# Editing an antibody against a Niabella HPt domain-containing protein

Target, an HPt domain-containing protein from Niabella: MLATMTEPVLHNAETPYNSLDYLKDLLGNDANAVNDILNEIKVQWQEDRLHLGQAVAATDLEEVKRLLHRIKSTFSPLGPGHVLYLGVVTNGESFLEKRGSLSGDQDYWQKFMEDTEQMVGALPKEAH

Starting antibody Fv, each chain numbered sequentially: VH: EVQLQQSGPELVKPGASVKMSCKASGYTFTDVYIHWVKQKPGQGLEWIGFIDPDDGSTKYNEKFKGKATLTSDKSSSTAYMELSSLTSKDSAVYYCARQLKGLSGLHYWGQGTTLTVSS VL: DVLMTQTPLSLPVSLGDQASISCRSSQSLQKGDYPPYLEWYLQKPGQSPKLLIYKVSNRLSGVPDRFSGSGSGTDFTLKISRVEAEDLGVYYCFQSLQGTLTFGGGTKLEIK

Modelled complex:
């Protein structure tokens, strides 16, 4: 099931994307501004990953819930259809809601963080 | 270049109210906070508050509660600040600035609106 | 509220000098292992403020590498290694962690 956890699956006509089009529109197609925001997303994700890992290891359910909301916000400039944002919604928040606990899911959350990290690392740099 | 466009200068009498605007041109008004900042002539910056245009929620610096009212109109991509019961202490340049949710920093600033409250 | 105290209020320099601007907060800007939510802005004469650095040390593109931010807890510093004419203006620190968000009082970098 690892492949299905690296990219959210949405039923629907919505088409998950990994492009920067939403962010470009948000920033008026200013390539420097886009790259600044991409770098900030990467910086913020490093902090978020660290804290999520700590909360999962401590089995702190309420902190994991809070951090998933935080991480969703980190990716929100990419747009609500972006694979990073949807990954948090589906593989983070919805998964946790169904489980109701962290019990037995340490490997799942480690995989979630690794897959998210890989997708963040794949974010392109905007050329002029 | 996409910018925040603020309304023009205002000259008003003490006791009046004024409503100034901050329009985002060329892009969406979602997934941001719009902040307002005061700067008296020759002085420093003072944070007034912010608004979330998606749901209208606000947060204010305590000093400005009752003085400033922040609103927005999502359909026109415009944030507003109304200042009431004006005195000469309210004479200043007022900036709006945009923060992307989830991230740090006021990345984009309007050009400022100069308010002069005549004495 | 978190009080932000900048020193000096005025910093006269010769071009090419190093400059160092201090910002101290009345409360720690660190929450757990989170980096401090401390930003630096420059306002050049007649212009709006402009973000230079976020989260203590992260420069935006277009900000020369002669600018560096550092600090933790309550004590933060902006350094400019070789001041150029374009660097002149008023520098503000800003805390964005909690409560009423607050600017420092400003430091005017000017030619002596």
């Amino acid at each position: 099931m690892l492949a299905t956890m690296t990219e959210p699956v949405l039923h629907n006509a919505e088409t998950p994307y990994n492009s920067l089009d939403y962010l470009k529109d948000l920033l008026g197609n200013d390539a420097n501004a886009v790259n600044d925001i991409l770098n900030e997303i990467k910086v913020q994700w490093q902090e978020d990953r660290l804290h999520l890992g700590q909360a999962v290891a401590a089995t702190d359910l309420e902190e994991v819930k809070r951090l998933l909301h935080r991480i969703k916000s980190t990716f929100s400039p990419l747009g609500p259809g972006h694979v990073l944002y949807l990954g948090v919604v589906t593989n983070g928040e919805s998964f946790l809601e169904k489980r109701g606990s962290l019990s037995g899911d340490q490997d799942y959350w480690q995989k979630f963080m690794e897959d998210t990290e890989q997708m963040v690392g794949a974010l392109p740099k905007e050329a002029h | 270049e996409v910018q925040l466009q603020q309304s023009g200068p205002e000259l008003v009498k003490p006791g009046a109210s004024v409503k100034m605007s901050c329009k985002a041109s060329g892009y969406t008004f979602t997934d941001v906070y719009i902040h307002w900042v005061k700067q008296k002539p020759g002085q420093g910056l003072e944070w007034i508050g912010f608004i979330d245009p998606d749901d209208g929620s606000t947060k204010y610096n305590e000093k400005f509660k009752g003085k400033a009212t922040l609103t927005s109109d999502k359909s026109s991509s415009t944030a507003y600040m109304e200042l009431s019961s004006l005195t000469s202490k309210d004479s200043a340049v007022y900036y709006c600035a945009r923060q992307l949710k989830g991230l740090s920093g006021l990345h984009y600033w309007g050009q400022g609106t100069t308010l002069t409250v005549s004495s | 509220d978190v009080l932000m105290t900048q020193t000096p209020l005025s910093l006269p320099v010769s071009l090419g000098d190093q400059a160092s601007i201090s910002c101290r907060s009345s409360q720690s800007l660190q929450k757990g292992d989170y980096p401090p939510y401390l930003e630096w802005y420059l306002q050049k004469p007649g212009q709006s403020p402009k973000l230079l650095i976020y989260k203590v040390s992260n420069r935006l593109s277009g900000v020369p590498d002669r600018f560096s931010g550092s600090g933790s807890g309550t004590d933060f510093t902006l350094k400019i290694s070789r001041v150029e004419a374009e660097d002149l203006g008023v520098y503000y620190c800003f805390q964005s962690l909690q409560g009423t968000l607050t600017f420092g009082g400003g430091t005017k970098l000017e030619i002596k």

All structures and binding effects here are computed predictions, not laboratory measurements.

## Heavy-chain Ser104 to Asn, light-chain Leu60 to Trp

How would binding shift with these larger side chains in CDR-H3 and CDR-L2? It would likely weaken sharply.

Originally, the Ser104 backbone hydrogen-bonds to target Glu40, and Leu60 rests against target Asp36. Crowding is plausible, but the mutant cannot be placed reliably, so the cause stays open.

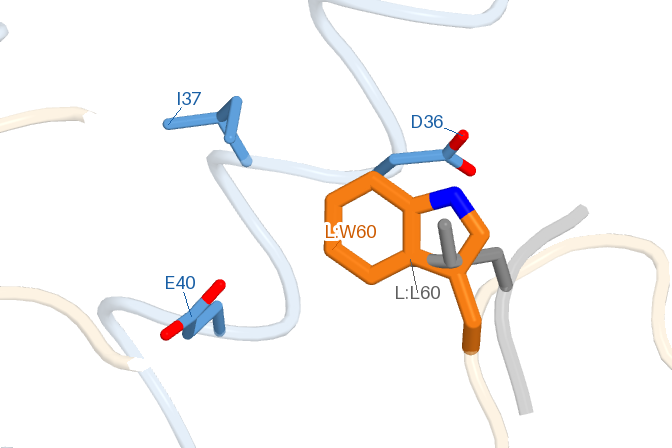
Light-chain Leu60 to Trp near target Asp36 and Glu40, with the old side chain gray, the new orange and the target blue. The close-ups each come from a single predicted structure, whose polar contacts are dashed; only those that persist from model to model count as bonds in the text.

## Heavy-chain Leu103 to Asn, light-chain Tyr34 to Thr and Tyr54 to Phe

If these edits were made, would binding suffer? Yes, predicted binding suffers badly.

In the starting design, Leu103 nestles among target Ile37, Glu40, Ile41 and Pro77. Tyr34 touches target Glu47 and His51, while framework Tyr54 hydrogen-bonds to target Asn39. Polar Asn may suit the largely hydrophobic patch poorly, though no dependable structure shows this.

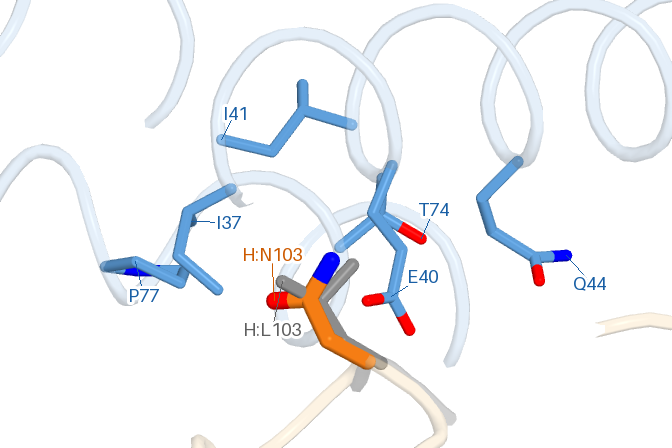
Heavy-chain Leu103 to Asn near target Ile37, Ile41 and Pro77.

## Heavy-chain Leu103 to Trp and Tyr108 to Lys

Is this CDR-H3 mutant affinity-enhancing, affinity-reducing or neutral? It is predicted to be strongly affinity-reducing.

Its placement is uncertain. Trp may overfill the space around Leu103, or Lys may poorly replace a ring that lay against target Leu27. The starting design remains the running best.

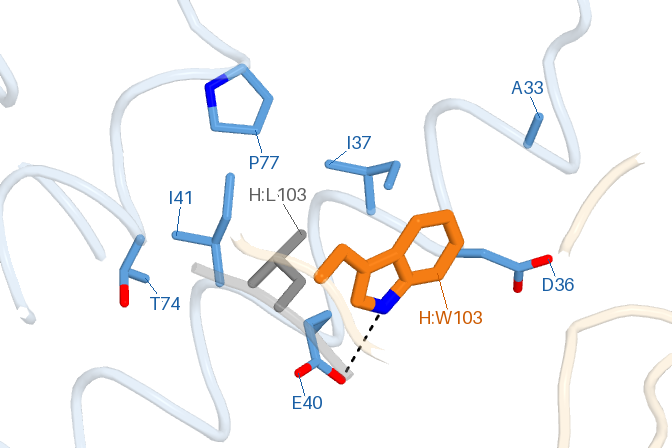
Heavy-chain Leu103 to Trp near target Ile37, Glu40 and Ile41.

## Heavy-chain Asp31 to Asn and Leu100 to Ile

How would binding respond to these conservative edits? It would probably strengthen, and both carry forward.

In CDR-H1, Asn31 trades a hydrogen bond to target Tyr22 for one to the backbone of target Ser76. Its amide can donate to a carbonyl, which charged Asp cannot. Ile100 keeps the contacts with target Leu26, Ile37 and Pro77, while the heavy-chain Gly102 backbone switches from target Arg70 to Gln44. Either edit could be responsible.

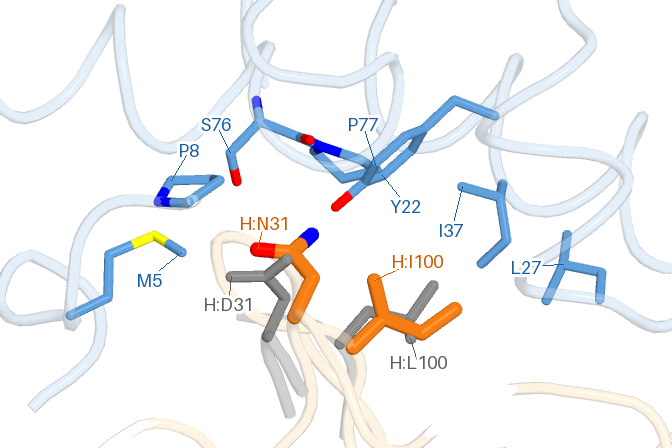
Heavy-chain Leu100 to Ile and Asp31 to Asn near target Tyr22, Ile37, Ser76 and Pro77.

## Heavy-chain Asp55 to His and Gly102 to Leu

Would binding suffer with these CDR-H2 and CDR-H3 edits? Yes, it is expected to fall far below the running best.

Asp55 has no lasting target contact, whereas Gly102 bonds to target Gln44. Leu might obstruct that close approach, but the mutant yields no trustworthy arrangement.

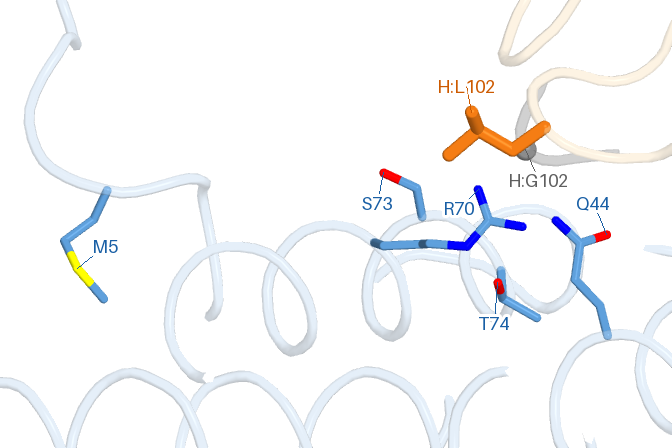
Heavy-chain Gly102 to Leu near target Gln44, Arg70 and Ser73.

## Heavy-chain Leu103 to Met and His107 to Arg, light-chain Ser61 to Ile

Does this mutant raise affinity, lower it or leave it alone? It raises predicted affinity and becomes the running best.

Flexible Met103 keeps leucine's neighbours and also reaches target Thr74. Arg107 turns a hydrogen bond with target Glu40 into a salt bridge. Ile61 loses serine's side-chain bond to target Asp36 but keeps the backbone bond, and lies against target Asn32, Asn35 and Asp36. Broader packing and charge pairing may both contribute.

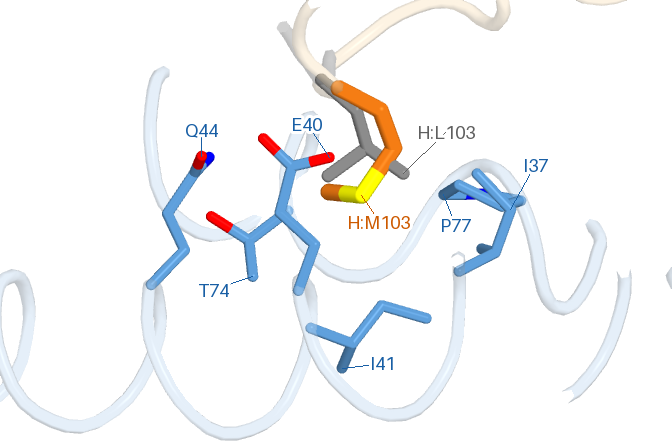
Heavy-chain Leu103 to Met near target Ile37, Ile41 and Thr74.

## Heavy-chain Tyr27 to Trp, light-chain Lys31 to Asp and Tyr37 to Asp

How would binding shift with these CDR-H1 and CDR-L1 edits? It would probably strengthen, so all three are kept.

The broader Trp27 ring covers target Asp25 as well as Leu26, and heavy-chain Thr28 gains hydrogen bonds to that Asp25. In the light chain, Asp31 only grazes target Arg70, and Asp37 gives up tyrosine's bond to it. The gain may come from CDR-H1, though no edit is tested alone.

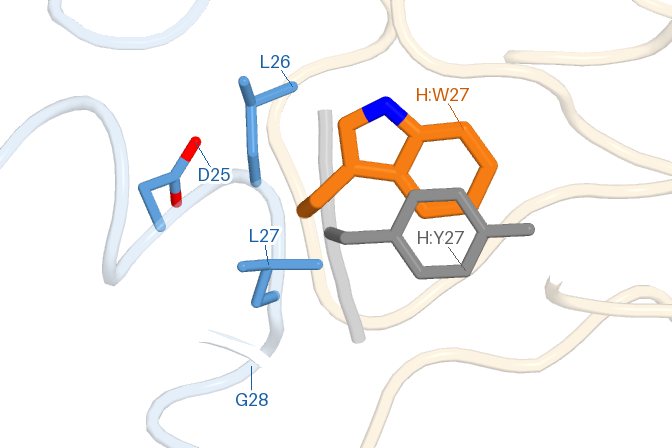
Heavy-chain Tyr27 to Trp near target Asp25 and Leu26.

## Heavy-chain Thr30 to Ala and Gly102 to Ser

If these small residues were swapped in, would binding suffer? Yes, modelled binding weakens.

Ala30, like Thr, only brushes the target. Ser102 adds a hydrogen bond to the backbone of target Ser73, but heavy-chain Trp27 loses target Leu26 and heavy-chain Thr28 loses its bonds to target Asp25. Loosening this CDR-H1 grip may outweigh the new bond.

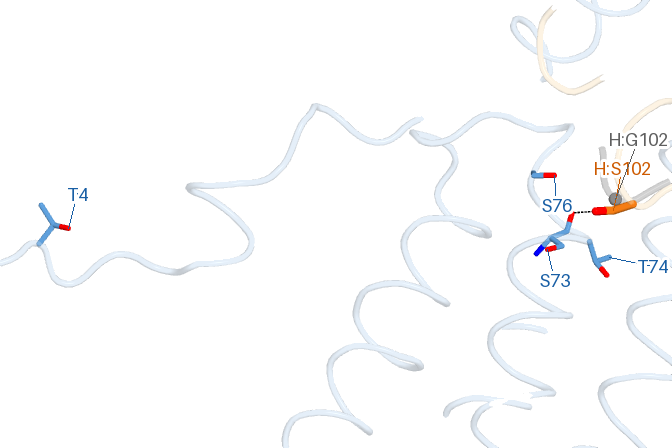
Heavy-chain Gly102 to Ser near target Ser73 and Thr74.

## Heavy-chain Asn31 to Asp, light-chain Asp33 to Asn and Ile61 to Ser

Is this partial reversion affinity-enhancing, affinity-reducing or neutral? It is computed to be affinity-reducing.

Asp31 bonds to target Tyr22 instead of Ser76, and Asn33 gains a backbone bond to target His51. Ser61 regains its side-chain bond to target Asp36 but surrenders isoleucine's wider packing. The CDR-H1 grip also loosens, so several losses could contribute.

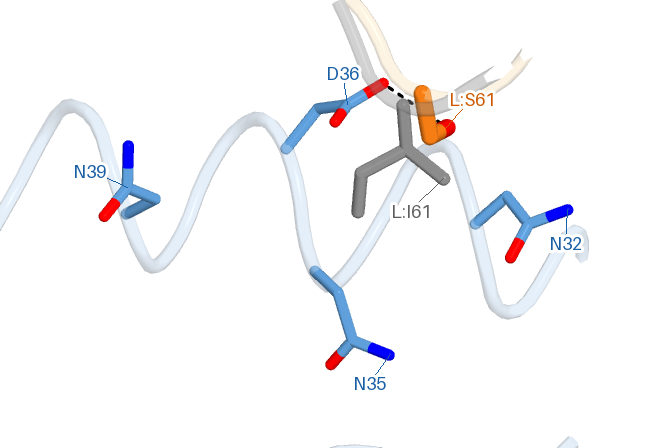
Light-chain Ile61 to Ser near target Asn32, Asn35 and Asp36.

## Heavy-chain Tyr33 to Phe, light-chain Gly99 to Glu and Leu101 to Tyr

How would binding move with these edits? It would probably hold about steady, and the running best stays.

Phe33 loses tyrosine's hydrogen bonds to the backbone of target Ala3, Thr4 and Met5. Neither CDR-L3 position engages the target steadily, before or after. The contacts do not explain why the loss costs so little.

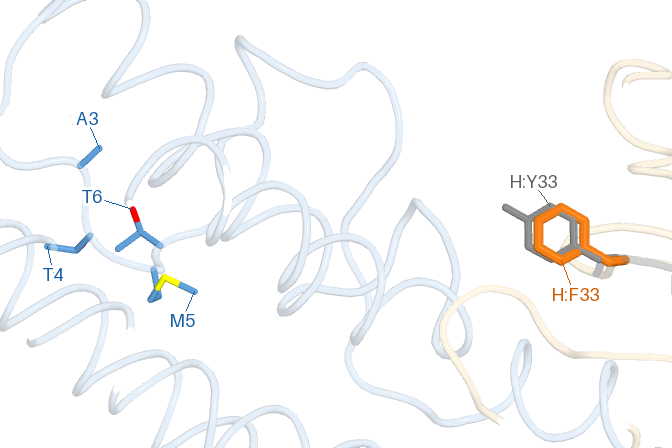
Heavy-chain Tyr33 to Phe near target Ala3, Thr4 and Met5.

## Heavy-chain Thr28 to Ile, light-chain Leu60 to Arg

Would binding suffer under this pair? Yes, it is predicted to weaken.

Arg60 gains a salt bridge to target Asp36, but neighbouring light-chain Ile61 loses target Asn32. Ile28 keeps a backbone bond to target Asp25 and adds packing, yet lacks threonine's bonding hydroxyl. The new contacts apparently do not repay the losses.

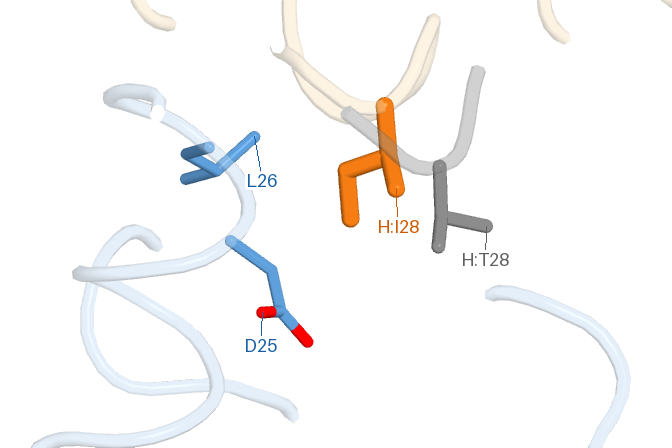
Heavy-chain Thr28 to Ile near target Asp25 and Leu26.

## Heavy-chain Tyr33 to Thr and Met103 to Arg

Does this mutant enhance, reduce or preserve affinity? It greatly reduces predicted affinity.

Arg103 pairs with target Glu40 and bonds to the backbone of target Thr74, but loses target Ile41. A charge in this greasy patch is probably costly. Thr33 also abandons tyrosine's contacts and the CDR-H1 grip slips, so Arg cannot be blamed alone.

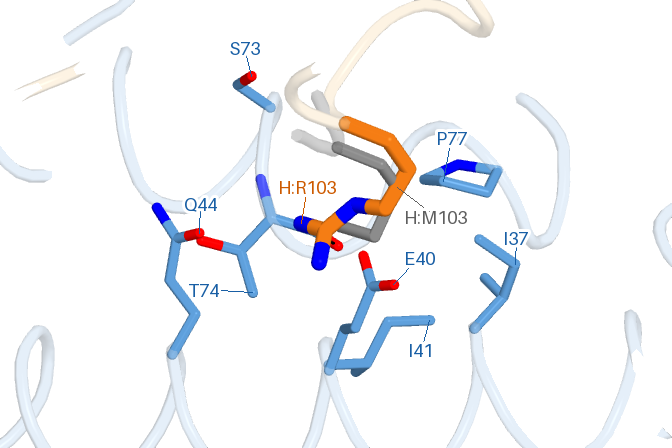
Heavy-chain Met103 to Arg near target Glu40, Ile41 and Thr74.

## Heavy-chain Thr30 to Pro and Met103 to Phe, light-chain Ile61 to Ser

How would binding shift with this trio? It would likely weaken.

Phe103 keeps methionine's contacts and adds target Gln44, while Pro30 meets target Tyr22. However, Ser61 scarcely reaches target Asp36 and the CDR-H1 grip loosens again, which may cancel those gains and more.

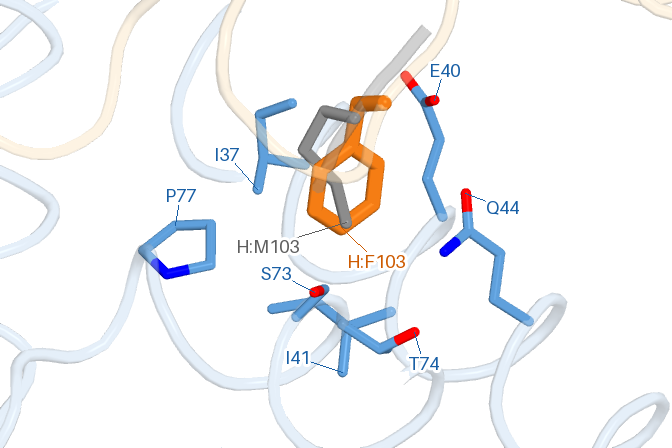
Heavy-chain Met103 to Phe near target Ile41, Gln44 and Thr74.

## Heavy-chain Trp27 to Tyr, Met103 to Leu and Arg107 to Lys

If these similar side chains were substituted, would binding suffer? Yes, predicted binding drops steeply.

Lys107 preserves the salt bridge to target Glu40, but Leu103 no longer reaches target Thr74. Tyr27 only skims target Asp25 and Leu26, and heavy-chain Thr28 loses its bonds. Conservative edits can seemingly add up to a large loss.

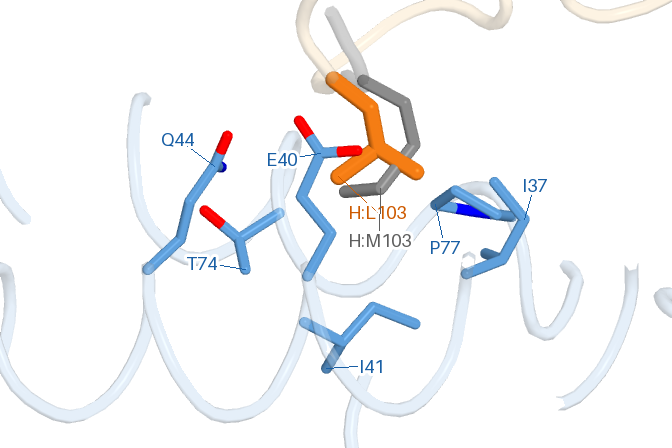
Heavy-chain Met103 to Leu near target Ile37, Ile41 and Thr74.

## The overall best and what the target wants

The best design comes from the mutant that introduces heavy-chain Trp27, and it is predicted to bind far better than the start. It carries heavy-chain Trp27, Asn31, Ile100, Met103 and Arg107, with light-chain Asp31, Asp37 and Ile61.

Final sequence: VH: EVQLQQSGPELVKPGASVKMSCKASGWTFTNVYIHWVKQKPGQGLEWIGFIDPDDGSTKYNEKFKGKATLTSDKSSSTAYMELSSLTSKDSAVYYCARQIKGMSGLRYWGQGTTLTVSS VL: DVLMTQTPLSLPVSLGDQASISCRSSQSLQDGDYPPDLEWYLQKPGQSPKLLIYKVSNRLIGVPDRFSGSGSGTDFTLKISRVEAEDLGVYYCFQSLQGTLTFGGGTKLEIK

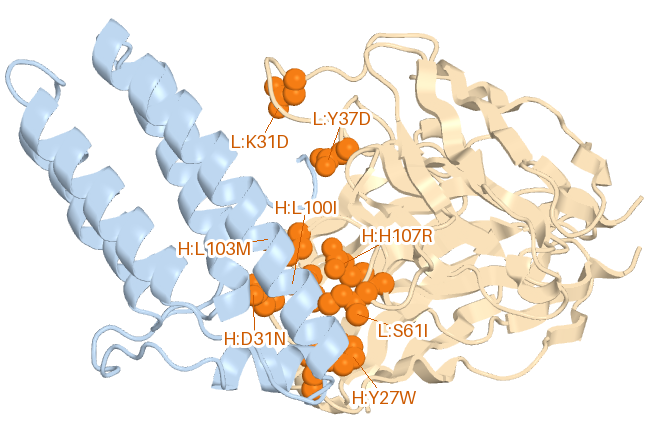
The final complex, with the target pale blue, the binder pale orange and changed side chains as orange spheres.

In the heavy chain, the predictions favor hydrophobic Ile100 and Met103 against target Ile37 and Pro77, Gly at 102, and Arg107 opposite target Glu40. They also favor a broad ring at 27 and a hydroxyl at 28 beside target Asp25, plus an amide at 31 for the backbone of target Ser76. In the light chain, they favor aliphatic Leu60 and Ile61 around target Asp36.

They disfavor polar, charged or aromatic residues at heavy-chain 103, and new contacts that come with a looser hold on target Asp25 and Leu26. Because every mutant combines edits, each single-position preference remains an inference.